The target is a DUF982 domain-containing protein from the Rhizobium/Agrobacterium group.

Target sequence: MTTSELKVAVRPLHVEIDGVGRYRQVFSVDDLAALLLGGGWPQSAKADPAFHRALATSLDAMELYIDPETAREAFVRAAHAAGMHVLPDDMAEMRKAG

Starting nanobody, numbered sequentially along the chain: EVQLQESGGGLVQAGGSLRLSCAASGRTSSIITMGWFRQAPGKEREFVAEIIWRYGITYYADSVKGRFTISRDNAKNTVYLQMNSLKPEDTAVYYCAAQGISGKSGAYWGQGTQVTVSS

The two are predicted to dock like this:
């Protein structure tokens, strides 16, 4: 058994990190940390405190120090600061505008 | 509920070194990151360095990489910024900042300490 089989679940989301209109699905706080640390996250966005908080809370949630929902909320804010949409979170706001 | 106190600023010649300190007090257990920002006259406040407290993971602005080092002392709830090879463009008011667990609150800020680098 590997540690990947014991991942801490998060309320699912899709983040627009693979290009305009191209989304990647997230199921765990491990997925959140991997995206924040990966090469796809805009380098310029890593200077934003929202990014630092998202990484810190994702790591804490992986260690079960905090609620995964806290990490999810921080991740959504970091994604927004980097110019990425998140589904379903942004769907209601976009429908209001439409 | 978190108070930040900077110290260590001053006047230094180009090429010199200076160490800034920031001591946190109050509800420090809620702190998840600590770091430094700076603001030169007429410019926007800019990121300098930040440390993720529990894990010691550090981030630096490109303009200071290799010259500045952020570090921490858990026992004193203090973060340090060691600034080496200082340049006149490093002249600014340096602000300590901390982020807490609550996502709605902004960062906590210190009062700032002046760093002036003369040529």
């Amino acid at each position: 058994m590997t540690t990947s089989e014991l991942k801490v679940a998060v309320r699912p989301l899709h983040v627009e990190i693979d290009g305009v209109g191209r989304y990647r699905q997230v199921f765990s706080v491990d997925d959140l940390a991997a995206l924040l640390l990966g090469g796809g996250w805009p380098q310029s966005a890593k200077a934003d405190p929202a990014f630092h908080r998202a990484l810190a809370t994702s790591l804490d949630a992986m260690e079960l120090y905090i609620d995964p929902e806290t990490a999810r909320e921080a991740f959504v804010r970091a994604a927004h600061a980097a110019g990425m949409h998140v589904l379903p979170d942004d769907m209601a706001e976009m429908r209001k505008a439409g | 509920e978190v108070q930040l106190q900077e110290s260590g600023g001053g006047l230094v010649q180009a090429g010199g070194s200076l160490r800034l300190s920031c001591a946190a007090s109050g509800r420090t257990s809620s702190i998840i990151t600590m770091g430094w920002f700076r603001q030169a006259p007429g410019k926007e406040r800019e990121f300098v360095a930040e440390i993720i407290w529990r894990y010691g993971i550090t981030y630096y602005a490109d303009s200071v990489k290799g010259r500045f080092t952020i570090s921490r002392d858990n026992a004193k709830n203090t973060v340090y910024l060691q600034m080496n090879s200082l340049k006149p463009e490093d002249t600014a008011v340096y602000y300590c900042a901390a982020q807490g667990i609550s996502g709605k609150s902004g960062a906590y800020w210190g009062q700032g300490t002046q760093v002036t680098v003369s040529s």

None of these binders has been made or tested; all structures and binding effects are computed predictions.

## Variant 1: Positions 32, 52 and 55

Alanine goes in place of the binder's Ile32, lysine in place of Ile52 and tryptophan in place of Tyr55. The isoleucines rest against target Arg53, Leu55 and Ala56, while the tyrosine hydrogen-bonds to target Asp60 and the Leu59 backbone. Predicted binding worsens sharply. No reliable docking arrangement emerges, and no single replacement can be blamed.

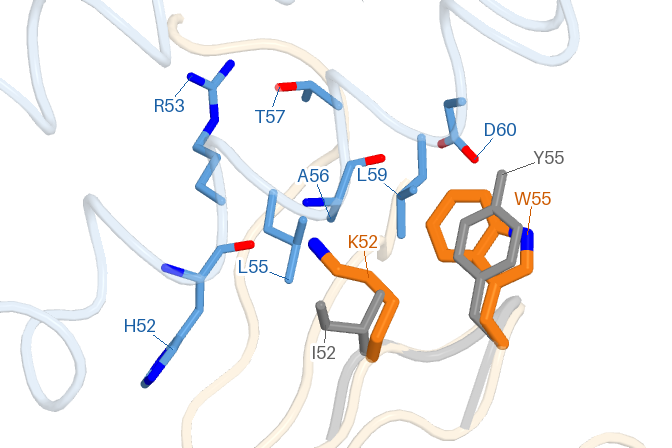
Trp55 and Lys52 overlaid on the earlier pose, with old side chains gray, new ones orange, and target residues including Leu55 and Asp60 blue. In every panel, a dashed line is a polar contact in that particular model; the text counts only contacts that most of the models share.

## Variant 2: Position 32

Leucine goes in place of Ile32, which touches target Arg53 and Ala56. Compared with the incumbent, still the starting design, this binder shows a large loss of predicted affinity. It has no dependable pose, suggesting that side-chain shape matters here, at least in this background.

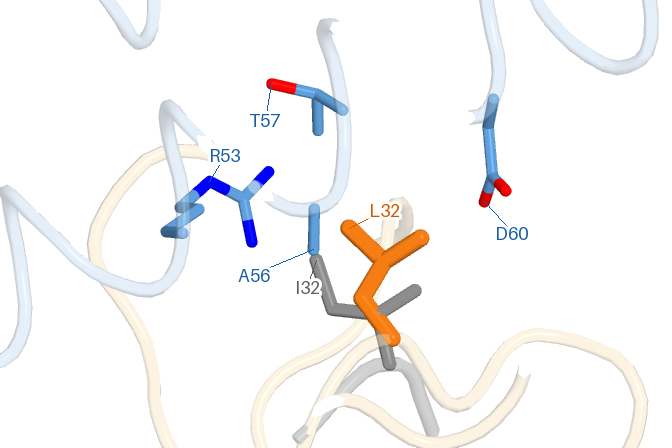
Leucine in place of Ile32, near target Arg53 and Ala56.

## Variant 3: Position 105

Glutamate goes in place of Ser105, a CDR3 residue without stable target contacts. Modelled recognition improves, making this the incumbent. The glutamate finds no steady partner either, and the binder's Gly100 loses its backbone hydrogen bond to target Arg53, so the contacts do not explain the gain.

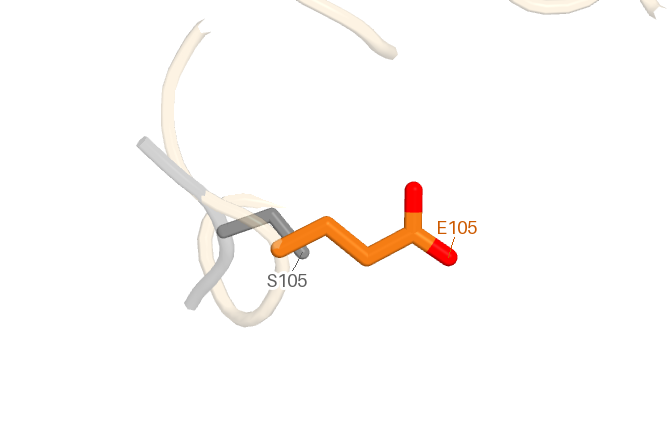
Glutamate in place of Ser105, with no target residue close enough to show.

## Variant 4: Positions 33 and 50

Methionine goes in place of Thr33 and threonine in place of Glu50. Both original residues touch target His52, the glutamate also hydrogen-bonding to it. The model suggests much lower affinity, with no convincing pose. Crowding by methionine or loss of that bond could be responsible.

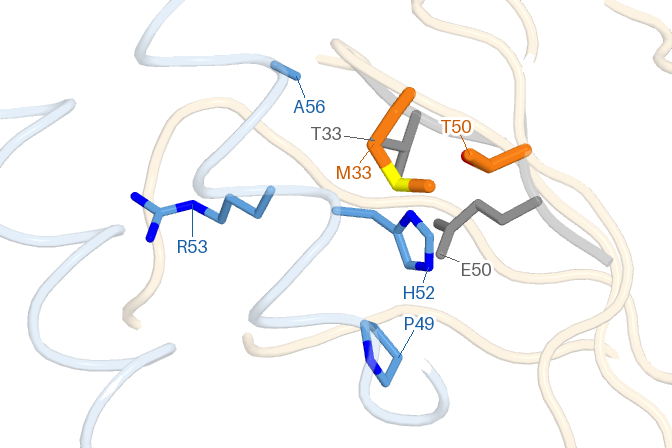
The Met33 and Thr50 replacements around target His52.

## Variant 5: Position 55

Histidine goes in place of Tyr55, the CDR2 residue that leans on target Leu59 and hydrogen-bonds to its backbone and to Asp60. This is predicted to be a better binder, and it becomes the incumbent.

The smaller polar ring keeps the packing and a bond to target Asp60. The binder's Gly100 regains its bond to target Arg53 and Ile101 meets target Ile66, although Glu50 loses its bond to target His52 and Ile52 leaves target Leu55. Histidine may let the loops settle more favorably.

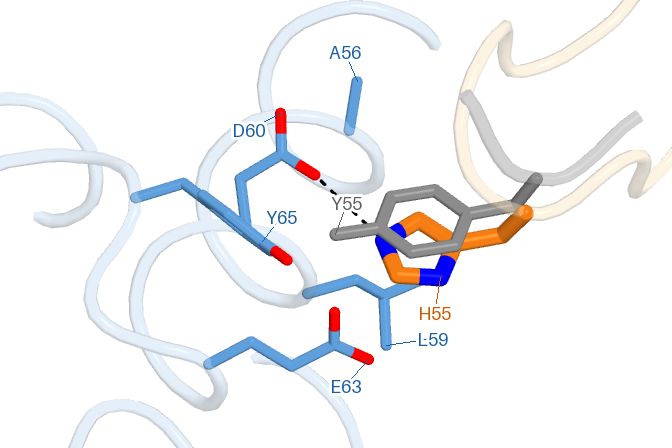
Histidine in place of Tyr55, beside target Leu59 and Asp60.

## Variant 6: Position 33

Alanine goes in place of Thr33, which sits against target His52. Computed binding deteriorates. Alanine only grazes target Ala56, and contacts elsewhere are both gained and lost. Threonine probably fills space beside the histidine that a lone methyl group cannot.

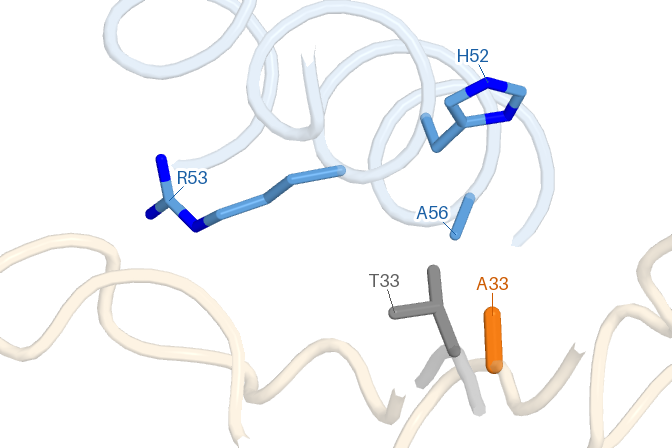
Alanine in place of Thr33, near target His52 and Ala56.

## Variant 7: Positions 32 and 100

Consider leucine in place of Ile32, which touches target Ala56, with isoleucine in place of Gly100, whose backbone bonds to target Arg53. The pair improves predicted binding and is carried forward.

Leu32 spans target Arg53, Ala56 and Thr57, and Ile100 keeps the backbone bond. The binder's Gly103 adds another to that arginine, and Ile52 regains target Leu55. Since leucine fares badly in variant 2, its effect seems to depend on Ile100 or the replacements adopted in between.

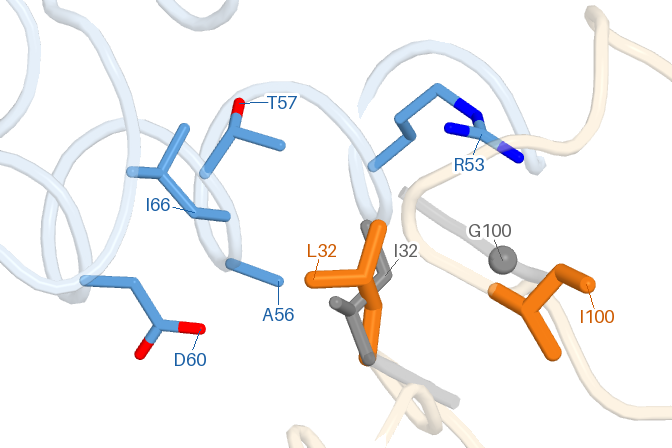
The Leu32 and Ile100 replacements, with target Arg53, Ala56 and Thr57.

## Variant 8: Positions 54 and 55

Histidine goes in place of Arg54 and tyrosine in place of His55. The arginine forms salt bridges with target Asp60 and Glu63 and bonds to Tyr65; His55 contacts target Leu59, Asp60 and Glu63. Against the incumbent, predicted affinity drops steeply.

His54 offers just a hydrogen bond to target Asp60, while Tyr55 engages only target Leu59. Removing a positive charge from this acidic patch is a plausible cause, though the tyrosine may contribute.

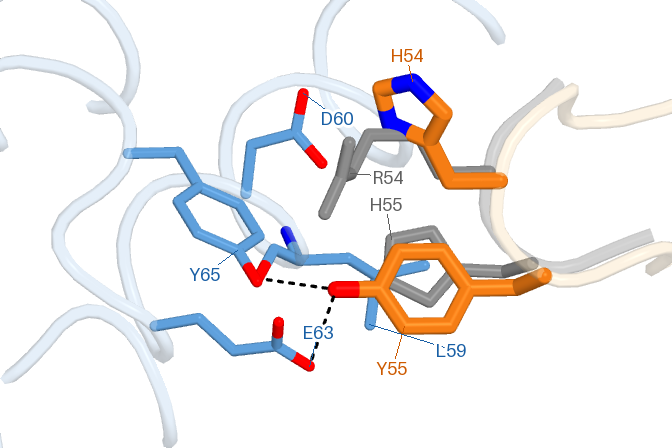
The His54 and Tyr55 replacements, with target Leu59, Asp60, Glu63 and Tyr65.

## Variant 9: Position 104

Glycine goes in place of Lys104, which only brushes target Arg53. Modelled recognition is about equal, so the incumbent stays. Gly104 gains a backbone bond to that arginine as Gly103 loses one, apparently an even trade.

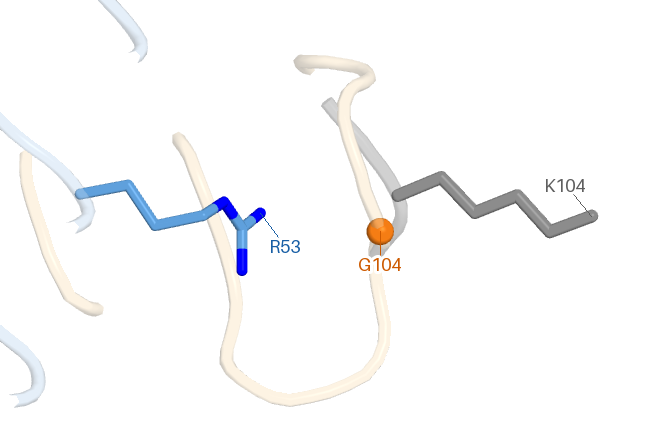
Glycine in place of Lys104, near target Arg53.

## Variant 10: Position 32

Phenylalanine goes in place of Leu32, which lies across target Arg53, Ala56 and Thr57. The model puts affinity far lower than before and cannot place the binder reliably. A rigid ring may be too bulky against this helix.

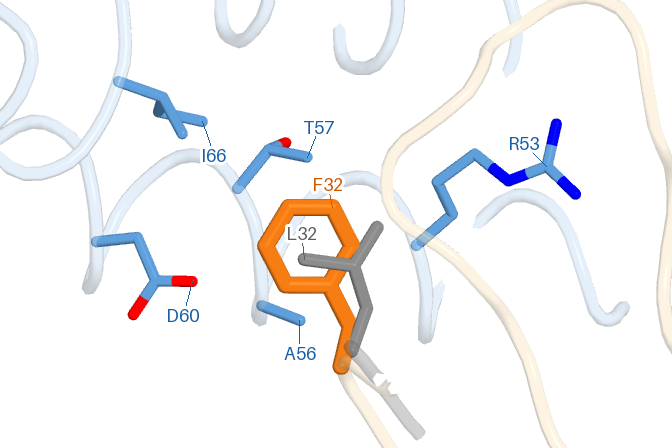
Phenylalanine in place of Leu32, by target Arg53, Ala56 and Thr57.

## Variant 11: Positions 50 and 59

Asparagine goes in place of Glu50, which touches target His52, and glutamine in place of Tyr59, which covers target Lys46, Phe51, His52 and Leu55. The prediction is a poorer binder.

Asn50 keeps its contact, but Gln59 hardly reaches the patch, and Arg54 loses its salt bridge to target Asp60. A flexible amide probably covers this largely hydrophobic surface less well than a ring.

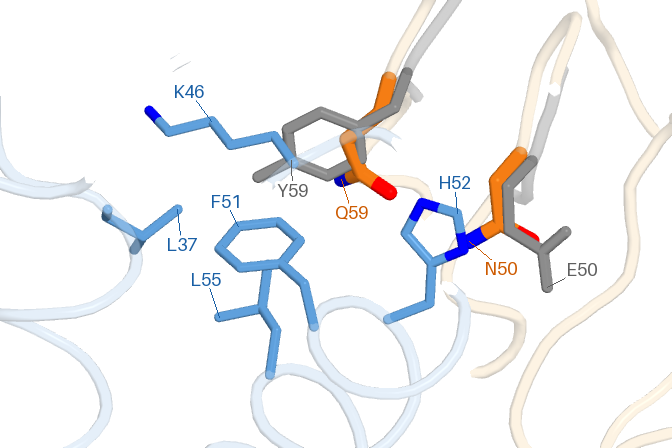
The Asn50 and Gln59 replacements, with target Phe51, His52 and Leu55.

## Variant 12: Positions 50, 59 and 103

Aspartate goes in place of Glu50, threonine in place of Tyr59 and asparagine in place of Gly103. The first two positions meet the target's His52 patch, and the glycine backbone bonds to target Arg53. Expected binding deteriorates.

Asp50 and Asn103 preserve their predecessors' contacts, whereas Thr59 merely skims target Lys46 and His52. The missing ring is again the likeliest cause, though it is never removed alone.

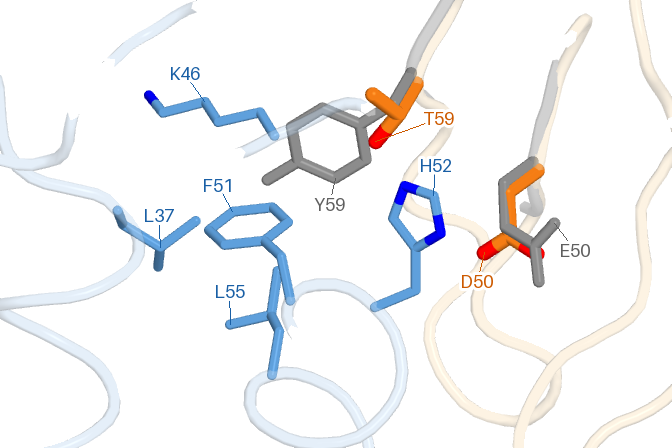
The Asp50 and Thr59 replacements, with target Lys46, Phe51 and His52.

## Variant 13: Positions 50, 52 and 107

Consider threonine in place of Glu50, leucine in place of Ile52 and glutamine in place of Ala107. The glutamate touches target His52, the isoleucine touches target His52, Leu55 and Ala56, and the alanine has no lasting partner. Predicted binding improves, and all three are kept.

Thr50 stays on target His52, Leu52 holds target Leu55 and Ala56, and Gln107 reaches target Pro49, while Arg54 loses its bond to target Tyr65. The added contact may help, but the credit cannot be divided. Thr50 is tolerated here, which casts suspicion on methionine in variant 4.

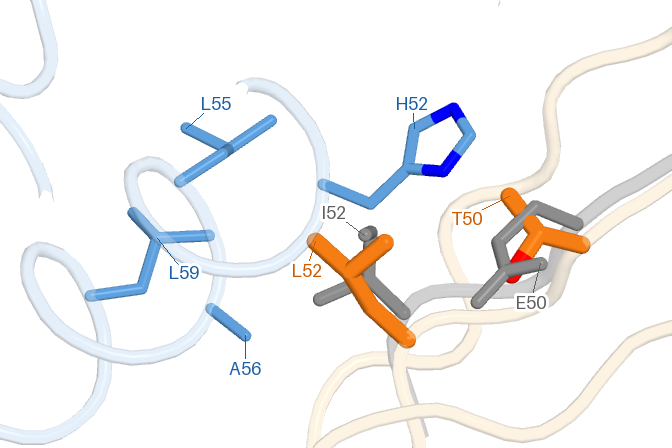
The Thr50 and Leu52 replacements, with target His52, Leu55 and Ala56.

## Variant 14: Positions 32, 50 and 54

Tyrosine goes in place of Leu32, isoleucine in place of Thr50 and lysine in place of Arg54. The outgoing residues contact, respectively, target Arg53 and Thr57, His52, and Asp60 and Tyr65. Relative to the incumbent, computed affinity falls greatly, and no trustworthy pose appears. Another ring at position 32 may be enough to explain this.

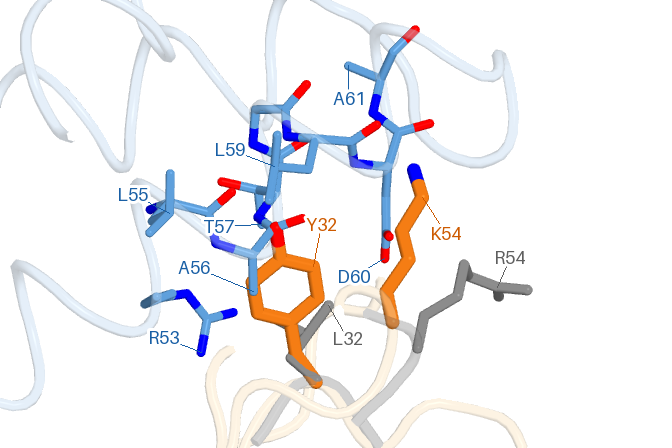
Tyr32 and Lys54 overlaid on the earlier pose, near target Arg53, Thr57 and Asp60.

## Variant 15: Positions 32, 50 and 103

Phenylalanine goes in place of Leu32, arginine in place of Thr50 and serine in place of Gly103. The leucine meets target Arg53 and Thr57, the threonine meets target His52, and the glycine now lacks a steady contact. Predicted recognition is far poorer, with no settled complex. Phenylalanine alone does similar damage in variant 10, so this says little about its companions.

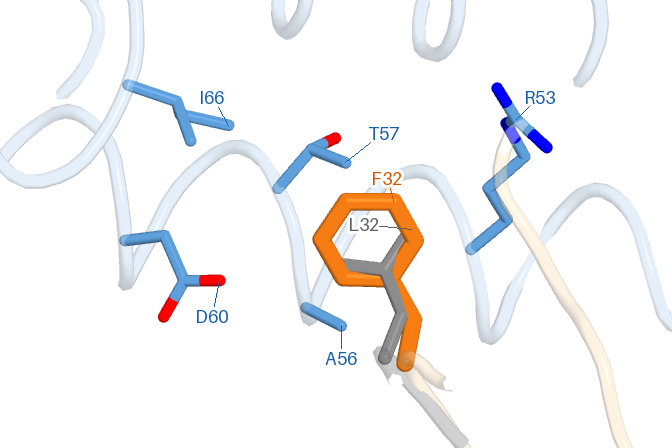
Phenylalanine in place of Leu32, near target Arg53 and Thr57.

## Variant 16: Positions 54, 99 and 100

Serine goes in place of Arg54, lysine in place of Gln99 and glutamine in place of Ile100. The arginine pairs with target Asp60, Gln99 hydrogen-bonds to target Pro49 and Arg53, and the Ile100 backbone bonds to that same arginine. The model leaves affinity much lower and finds no reliable pose. Losing a salt bridge while putting positive charge beside target Arg53 could explain it.

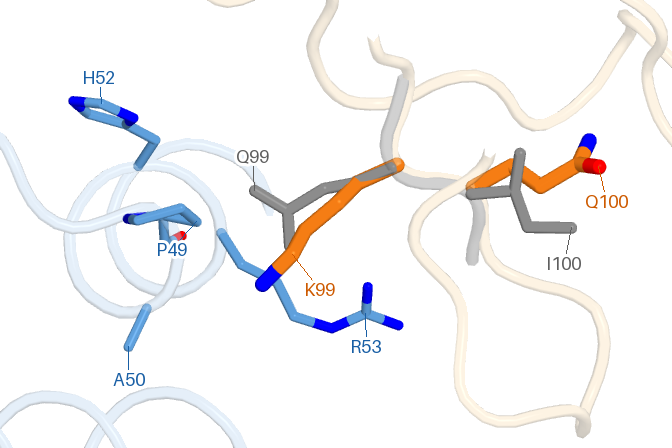
Lys99 and Gln100 overlaid on the earlier pose, near target Pro49 and Arg53.

## What the predictions favor

Variant 13 is the best design, predicted to bind far better than the start. It carries Leu32, Thr50, Leu52, His55, Ile100, Glu105 and Gln107.

Final sequence: EVQLQESGGGLVQAGGSLRLSCAASGRTSSILTMGWFRQAPGKEREFVATILWRHGITYYADSVKGRFTISRDNAKNTVYLQMNSLKPEDTAVYYCAAQIISGKEGQYWGQGTQVTVSS

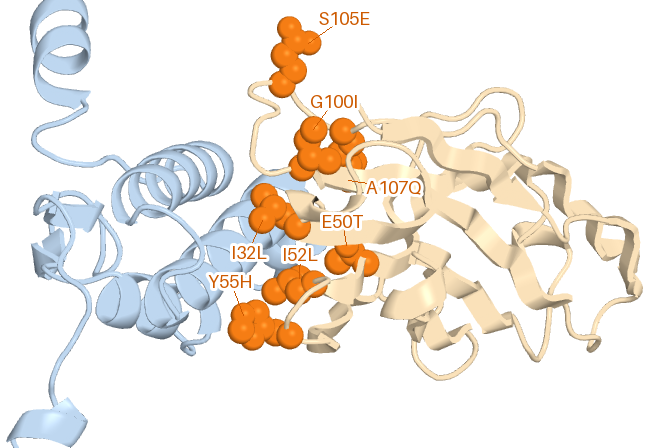
The final complex, with target pale blue, binder pale orange and changed side chains as orange spheres.

The predictions favor close packing along the target's helical surface around His52 and Arg53. On the binder, that means aliphatic side chains at 32 and 52, threonine at 33, tyrosine at 59, and framework Phe37 and Phe47. Position 50 accepts glutamate or threonine, while leucine at 32 is favored only alongside other replacements.

Near target Asp60, the preferred binder residues are a positive Arg54 and a compact, polar His55. In CDR3, Gln99 and the backbone at 100 and 101 hydrogen-bond to target Arg53, and Gln107 rests on target Pro49.

The clearest things to avoid are phenylalanine at 32 and alanine at 33. Combined replacements also argue, less directly, against tyrosine at 32, methionine at 33, lysine at 99, and giving up Arg54 or the ring at 59.